# Mutating a nanobody against a Butyrivibrio glycosyl transferase

The target is a group 1 glycosyl transferase from Butyrivibrio sp. YAB3001, possibly just one domain of the protein.

Target sequence: MVTGTNVVVCTSLMECLPTTAIEGFMHKCVVIVPDTAGISDYIENGKNGFIYKCNNKEALAESIKYVIDNREAMAEVKEEARKTYERFFQYDSLRKAFLKELSIKE

Starting nanobody: DVQLQESGGGLVQAGGSLRLSCAASGSISKFLHMGWWRQAPGKEREFVARIYRNGHIYLADSVKGRFTISIDSAENTLALQMNRLKPEDTAVYYCFAFYYDVYWGQGTQVTVSS

Predicted structure:
């Protein structure tokens, strides 16, 4: 999942644990998640991460293409990812509240 | 839901020009990128041009120097200016756009006669 730009790609509900995306934010990675993932509520597409239509391989490919073709802009996206982590997930109480909310919605 | 509609296709003699337009049902400023693909009879759909939200432009080698892609924010349209057209440019041209899903237009026919 990690490339030269430290990209974290979540491809399905089954394999995209919320903690994987949170760790991506923590480590200044470019995070790409499907629109059905609860973590997508914290992403403004193109600013602090990317969202793609769930189960749509063409949409996922277009998100990845944007990242590859705009590597210079990814420095800002990675900084915004870290800010997202710090704002919403850095403290145990906030992270635990988010994860509990996801299990309730399920 | 986004709908894309191409216009501006037609018949033109080799060496001529055409300008294609693609209108979107919502604001095009939200898309991460838009572009054009084309498909000739019996061939696979091929990439022509792409423009990213930040202004980066990518053109297929076969059209560099002849085609220009642009966004008109006031008209809410994507355009493809096609100059010095050749018979091998004959194809159905499709507009596409991406935000988190992929959207395609219905296509517009461009025919270049010798």
């Amino acid at each position: 999942m990690v490339t030269g730009t430290n990209v974290v790609v979540c491809t399905s509900l089954m394999e995209c644990l919320p903690t994987t995306a949170i760790e991506g934010f923590m480590h200044k990675c470019v995070v790409i998640v499907p629109d059905t993932a609860g973590i997508s509520d914290y992403i403004e597409n193109g600013k602090n991460g990317f969202i793609y239509k769930c189960n749509n391989k063409e949409a996922l490919a277009e998100s990845i293409k944007y990242v590859i073709d705009n590597r210079e802009a990814m420095a800002e996206v990675k900084e915004e990812a870290r800010k997202t982590y710090e704002r919403f997930f850095q403290y145990d109480s906030l992270r635990k509240a988010f994860l509990k909310e996801l299990s309730i919605k399920e | 839901d986004v709908q894309l509609q191409e216009s501006g296709g037609g018949l033109v003699q080799a060496g001529g020009s055409l300008r294609l337009s693609c209108a979107a049902s919502g604001s095009i400023s939200k898309f991460l990128h838009m572009g054009w693909w084309r498909q000739a009879p019996g061939k696979e759909r091929e990439f022509v041009a792409r423009i990213y939200r930040n202004g980066h432009i990518y053109l297929a080698d076969s059209v560099k120097g002849r085609f220009t892609i642009s966004i008109d924010s006031a008209e809410n349209t994507l355009a493809l200016q096609m100059n010095r057209l050749k018979p091998e440019d004959t194809a159905v041209y499709y507009c596409f756009a991406f935000y988190y899903d992929v959207y395609w237009g219905q296509g517009t026919q461009v025919t270049v006669s010798s």

The target site combines a helical face (E58, A59, E62, S63, K65, Y66, D69), a strand (F50, I51, Y52) and loop residues including D35, N45, K53, N56 and N70. The nanobody's CDR2 sits at the D69 end of the helix, CDR1 lies near the middle, and CDR3 covers the E58 end and the strand. Numbering is sequential along each chain and follows no antibody scheme.

Every structure and every verdict on binding here comes from computation, with nothing measured. Each mutant is made from and compared with the current lead, initially the starting nanobody.

## Mutant 1: V102T

V102T in CDR3 is predicted to diminish binding sharply, so valine stays. Binder V102 rests against target E58 and A59. Threonine has nearly the same shape but trades a methyl for a hydroxyl, which may be costly without a hydrogen-bond partner. The mutant has no reliable pose in which to check that idea.

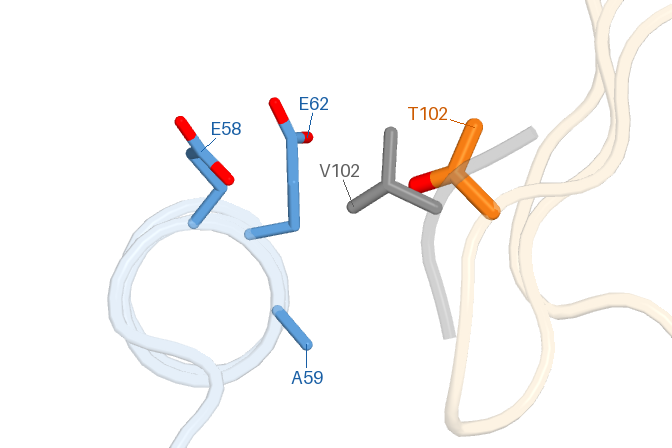
V102T beside target E58, A59 and E62, with the old side chain gray, the new one orange and target residues blue. Each close-up shows one of several predicted models, with close polar atoms joined by dashes; only those that persist from model to model count as bonds in the text.

## Mutant 2: V102Y

V102Y gives a large predicted loss and is dropped. A bulky ring replaces the compact valine next to target E58 and A59. Crowding against the helix is plausible, though the modelled complex is too uncertain to show it.

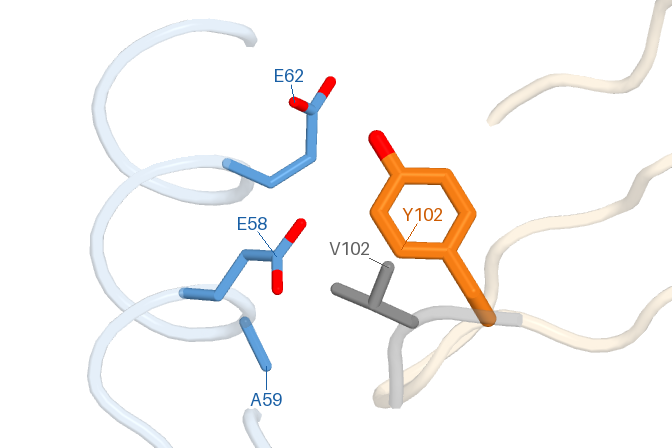
V102Y with target E58, A59 and E62.

## Mutant 3: Y52F+N54E

The CDR2 pair Y52F+N54E is predicted to diminish binding and is not kept. Binder Y52 lies against target Y66 and D69 and hydrogen-bonds to D69. Phenylalanine preserves the packing and also touches target N70, but lacks the hydroxyl for that bond.

Binder E54 keeps the asparagine's hydrogen bond to target N70, adds one to Y66 and touches A73, while binder H33 gains contact with target Y66. The lost hydroxyl, or a new negative charge near an acidic stretch of the target, may outweigh these additions.

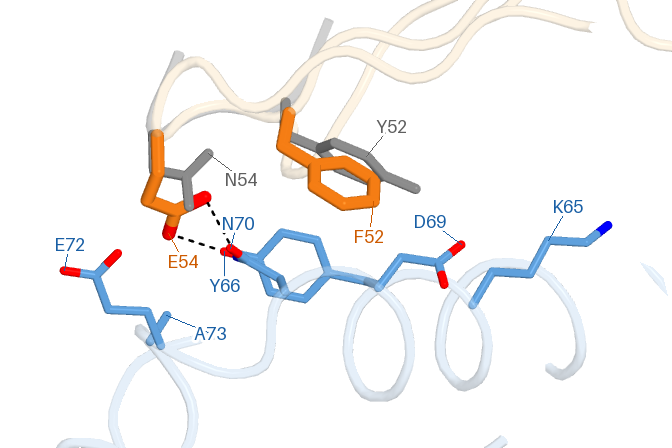
Y52F+N54E with target Y66, D69, N70 and A73.

## Mutant 4: H33K+V102N

With H33K+V102N, the predicted loss is large and the current lead stands. Binder H33 in CDR1 touches and hydrogen-bonds to target E62. Lysine could in principle pair with that glutamate, while asparagine puts a polar amide where valine meets target E58 and A59. No dependable pose emerges, and the two effects cannot be separated.

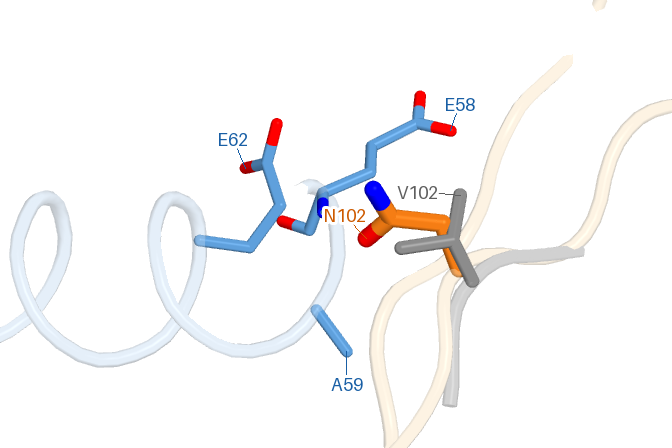
V102N overlaid on the earlier design's pose, with target E58, A59 and E62.

## Mutant 5: Y52N

Y52N alone is predicted to diminish binding greatly, so the binder keeps its tyrosine. The new contacts are uncertain, but asparagine is probably too short to replace a ring that spans target Y66 and D69 while hydrogen-bonding to D69.

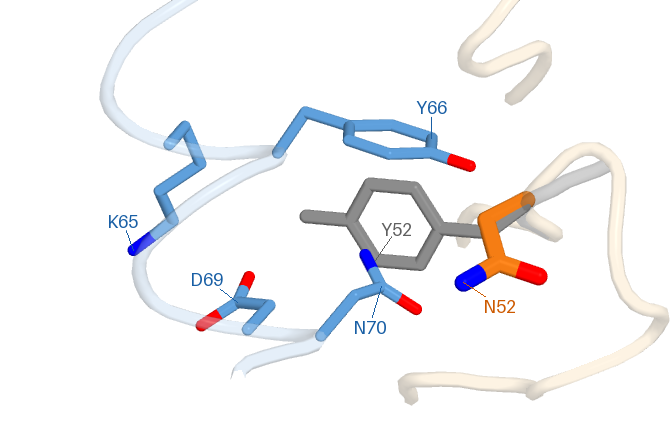
Y52N placed on the earlier design's pose, with target K65, Y66, D69 and N70.

## Mutant 6: Y99D

Y99D in CDR3 leaves predicted binding about the same, and the current lead is unchanged. This position hydrogen-bonds to target N45 through its backbone, so aspartate keeps the bond, which may explain the tolerance. The ring's packing against N45 disappears, as does the salt bridge from binder R50 to target E62, at no evident net cost.

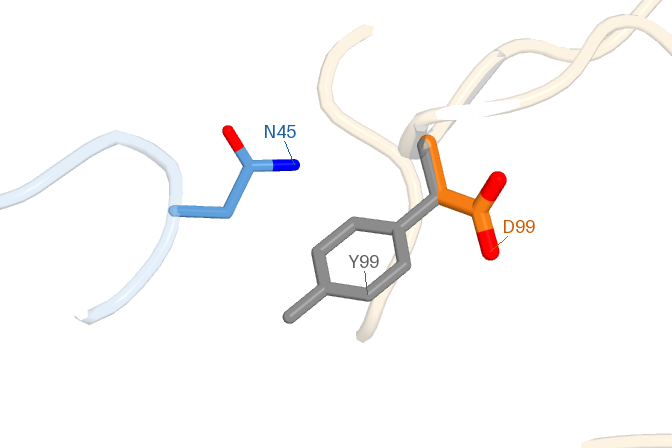
Y99D beside target N45.

## Mutant 7: Y58K+D101W

Y58K+D101W brings a large predicted loss and is set aside. Binder Y58 in CDR2 leans on target D69 and hydrogen-bonds to its backbone, while binder D101 in CDR3 touches target K53 and hydrogen-bonds to N56. The mutations remove a ring at one end of the site and replace a small acid with a bulky indole at the other. Either could hurt, and the complex is too uncertain to tell.

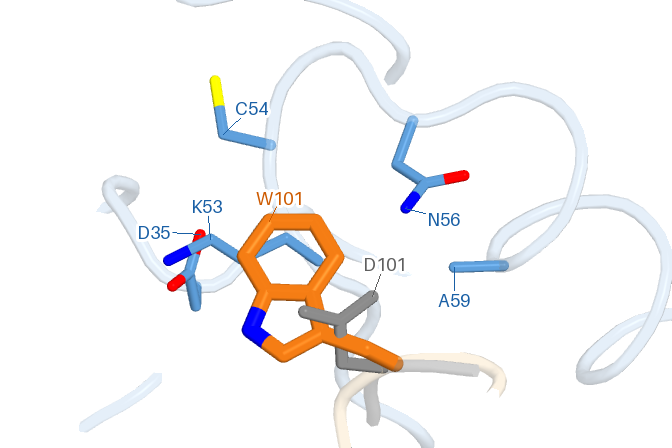
D101W overlaid on the earlier design's pose, with target D35, K53, N56 and A59.

## Mutant 8: R50N+Y100E

R50N+Y100E is predicted to diminish binding severely, and neither mutation is kept. Binder R50 in CDR2 forms a salt bridge with target E62, despite sitting near the positive K65. Binder Y100 in CDR3 lies against target D35, I51, Y52 and K53, with a backbone-to-backbone hydrogen bond to K53.

The mutant cannot be placed reliably. On chemistry alone, asparagine gives up the salt bridge, and glutamate replaces a broad ring with a charge that target D35 may repel.

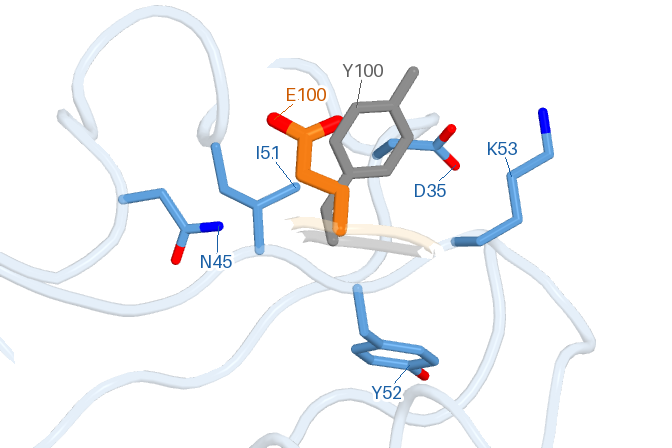
Y100E with target D35, I51, Y52 and K53.

## Mutant 9: R53Q+H56K

The CDR2 pair R53Q+H56K is predicted to boost binding and becomes the current lead. Binder R53 only grazes target N45, and glutamine makes no persistent contact. Binder H56 hydrogen-bonds to target N70 and E72, whereas lysine bonds to the backbone of D69. A flexible, positive side chain plausibly suits this acidic end of the helix, but the gain belongs to the pair, since neither mutation is tested alone.

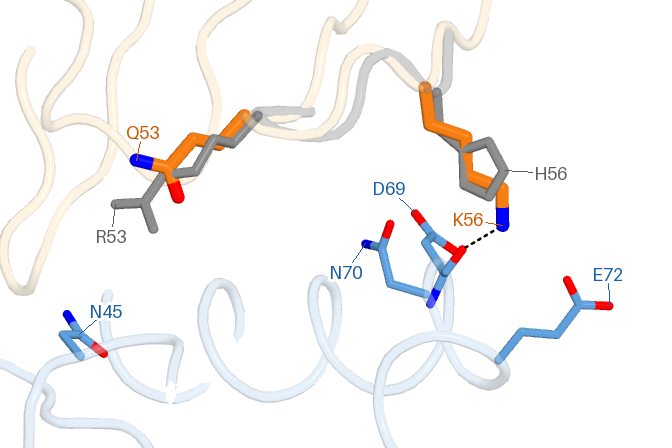
R53Q+H56K with target N45, D69, N70 and E72.

## Mutant 10: Y52L+F98L

Y52L+F98L produces a large predicted loss and is discarded. Two binder rings leave the helical face: Y52 from target Y66 and D69, and F98 in CDR3 from target A59, E62 and S63. Leucine is hydrophobic but offers neither a flat surface nor a hydroxyl, which may be why no convincing pose is found.

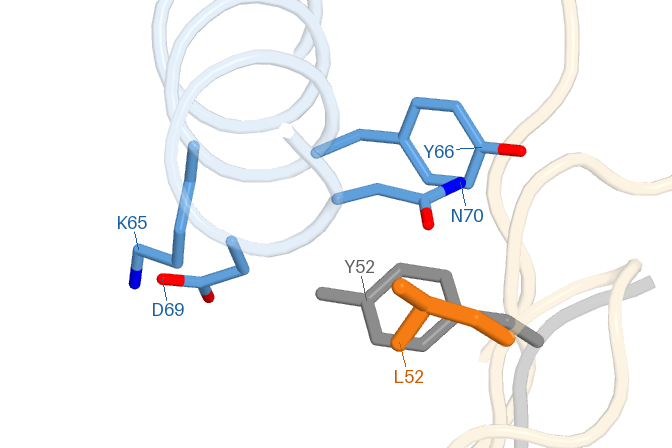
Y52L with target K65, Y66, D69 and N70.

## Mutant 11: Y58D

Y58D is predicted to diminish binding, so tyrosine stays. Aspartate loses both the packing against target D69 and the hydrogen bond to its backbone, with no lasting contact in exchange. Binder H33 also stops packing against target E62. The shorter side chain probably cannot reach D69 and may be repelled by its charge.

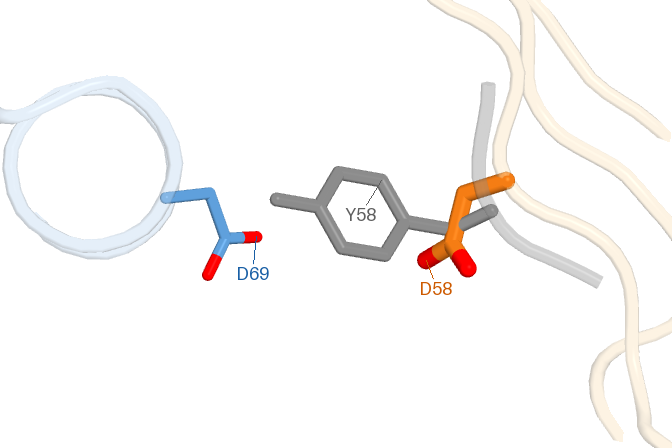
Y58D beside target D69.

## Mutant 12: Y58G+D101G

For Y58G+D101G, the result is a large predicted loss that leaves the current lead in place. Glycine removes the side chains that meet target D69 at one end and K53 and N56 at the other. It may also loosen the binder's backbone, though there is no trustworthy pose to inspect.

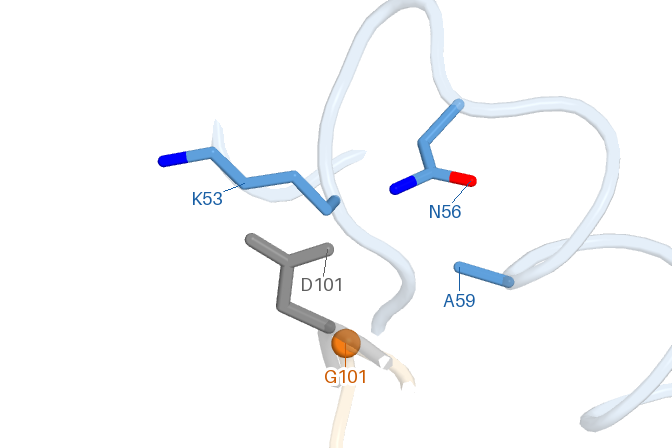
D101G with target K53, N56 and A59.

## Mutant 13: Y52R+Y100F

Y52R+Y100F is predicted to diminish binding sharply and is dropped. Arginine might pair with target D69, but it sacrifices the ring against target Y66. Phenylalanine at binder position 100 removes only a hydroxyl from the ring by target D35 and the strand. The placement is uncertain, and although Y52N makes position 52 a suspect, Y100F is not cleared.

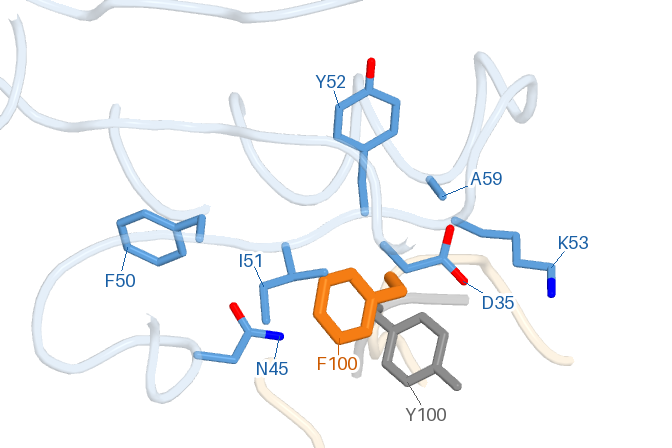
Y100F laid onto the earlier design's pose, with target D35, I51, Y52 and K53.

## Mutant 14: Y99D

Y99D, now on top of R53Q+H56K, gives a predicted gain and joins the current lead. As before, the backbone hydrogen bond to target N45 survives and the ring packing goes. Binder L32 also loses a contact with target N45. These contacts do not explain the gain, but the contrast with mutant 6 suggests that the effect depends on the rest of the binder.

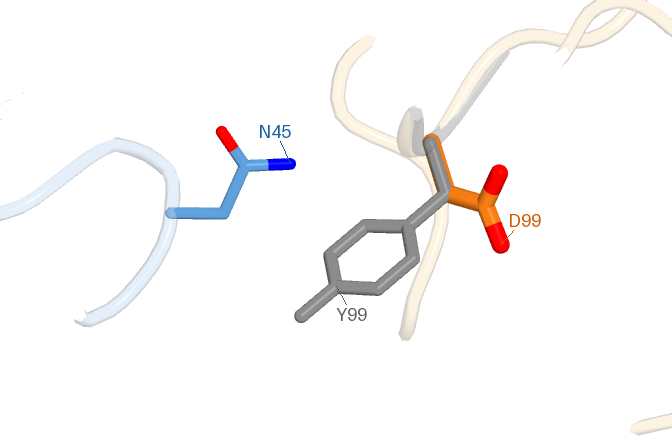
Y99D next to target N45.

## Mutant 15: I57T+V102T

I57T+V102T makes no appreciable difference to predicted binding and is not adopted here. Binder position 57 in CDR2 has no stable target contact with either side chain. Binder T102 retains valine's packing against target E58 and A59 and adds hydrogen bonds to N56 and E58.

Those partners may offset the cost of bringing a hydroxyl into the interface. Why threonine fares so differently from mutant 1 is unresolved, since four other positions differ.

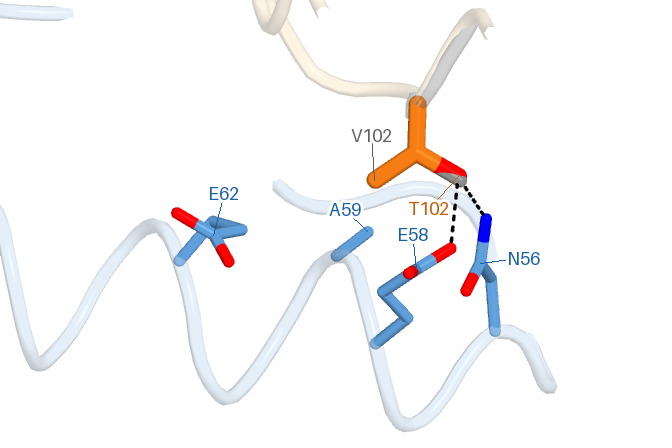
V102T with target N56, E58, A59 and E62.

## Mutant 16: R50Q+Y52L+V102Y

The triple R50Q+Y52L+V102Y shows a large predicted loss and is rejected. In the current lead, binder R50 touches the like-charged target K65 and lacks its salt bridge to E62, so glutamine could ease some repulsion. However, Y52L removes the ring against target Y66 and D69, and V102Y adds bulk beside target E58 and A59. Both appear in earlier losses, but with no reliable pose the blame cannot be divided.

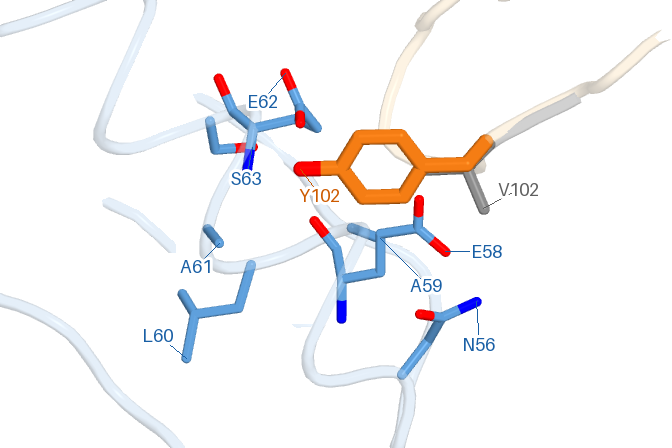
V102Y overlaid on the earlier design's pose, with target N56, E58, A59 and E62.

## Mutant 17: H33V+I57T+V102T

The triple H33V+I57T+V102T is predicted to boost binding and becomes the current lead. Binder T57 again makes no stable contact, and T102 again adds hydrogen bonds to target N56 and E58. Only H33V distinguishes this from mutant 15, which points to it as the source of the gain in this background.

Binder H33 hydrogen-bonds to target E62, whereas valine only brushes it, and binder R50 regains its salt bridge to that glutamate. The smaller side chain may leave E62 freer to pair with arginine.

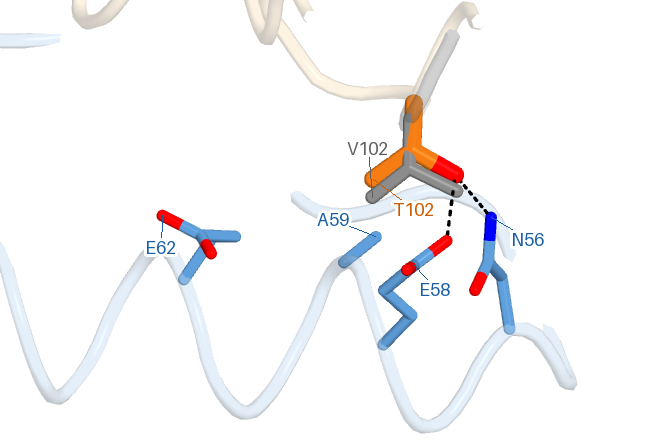
V102T beside target N56, E58, A59 and E62.

## The resulting design: H33V+R53Q+H56K+I57T+Y99D+V102T

Mutant 17 is the best design overall, with a large predicted gain over the start and a confidently modelled interface.

Final sequence: DVQLQESGGGLVQAGGSLRLSCAASGSISKFLVMGWWRQAPGKEREFVARIYQNGKTYLADSVKGRFTISIDSAENTLALQMNRLKPEDTAVYYCFAFDYDTYWGQGTQVTVSS

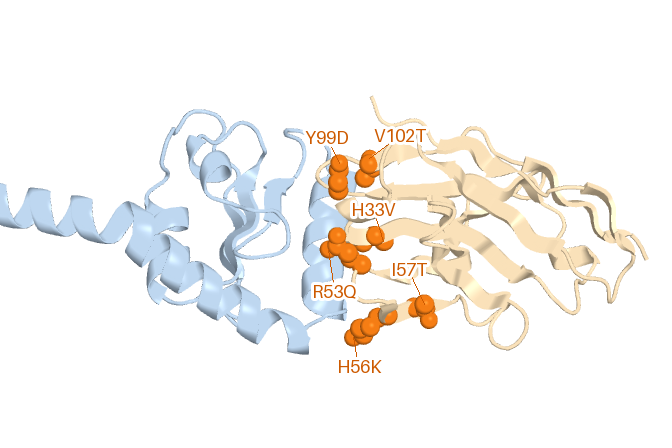
The whole final complex, with the target pale blue, the binder pale orange and side chains that differ from the start as orange spheres.

## What this target wants from a binder

The predictions favor aromatic packing with well-placed hydrogen bonds. Around target Y66, D69 and N70, that means binder Y52 and Y58, each supported by a single-mutation loss, alongside hydrophobic L32 and polar N54. Lysine at binder position 56, bonded to the backbone of target D69, is favored together with Q53.

At target E62, the preferred arrangement is a salt bridge from binder R50, a small valine at position 33, and packing from F96 and F98. Further along, binder Y100 covers the target strand, D101 meets target K53 and N56, and framework W104 hydrogen-bonds to target E58. The case for keeping binder R50, F98, Y100 and D101 rests on contacts and combined mutants, and for L32, F96 and W104 on contacts alone.

Binder position 102 does best with a compact, branched side chain: valine, or threonine in the later background. Position 99 bonds through its backbone, and aspartate is favored there once R53Q+H56K is present.

The predictions argue against replacing the binder's tyrosines at 52 and 58, putting an acid beside target D69, or placing a large ring at binder position 102. They also favor retesting mutations as the binder changes, since Y99D and V102T each fare differently in different backgrounds.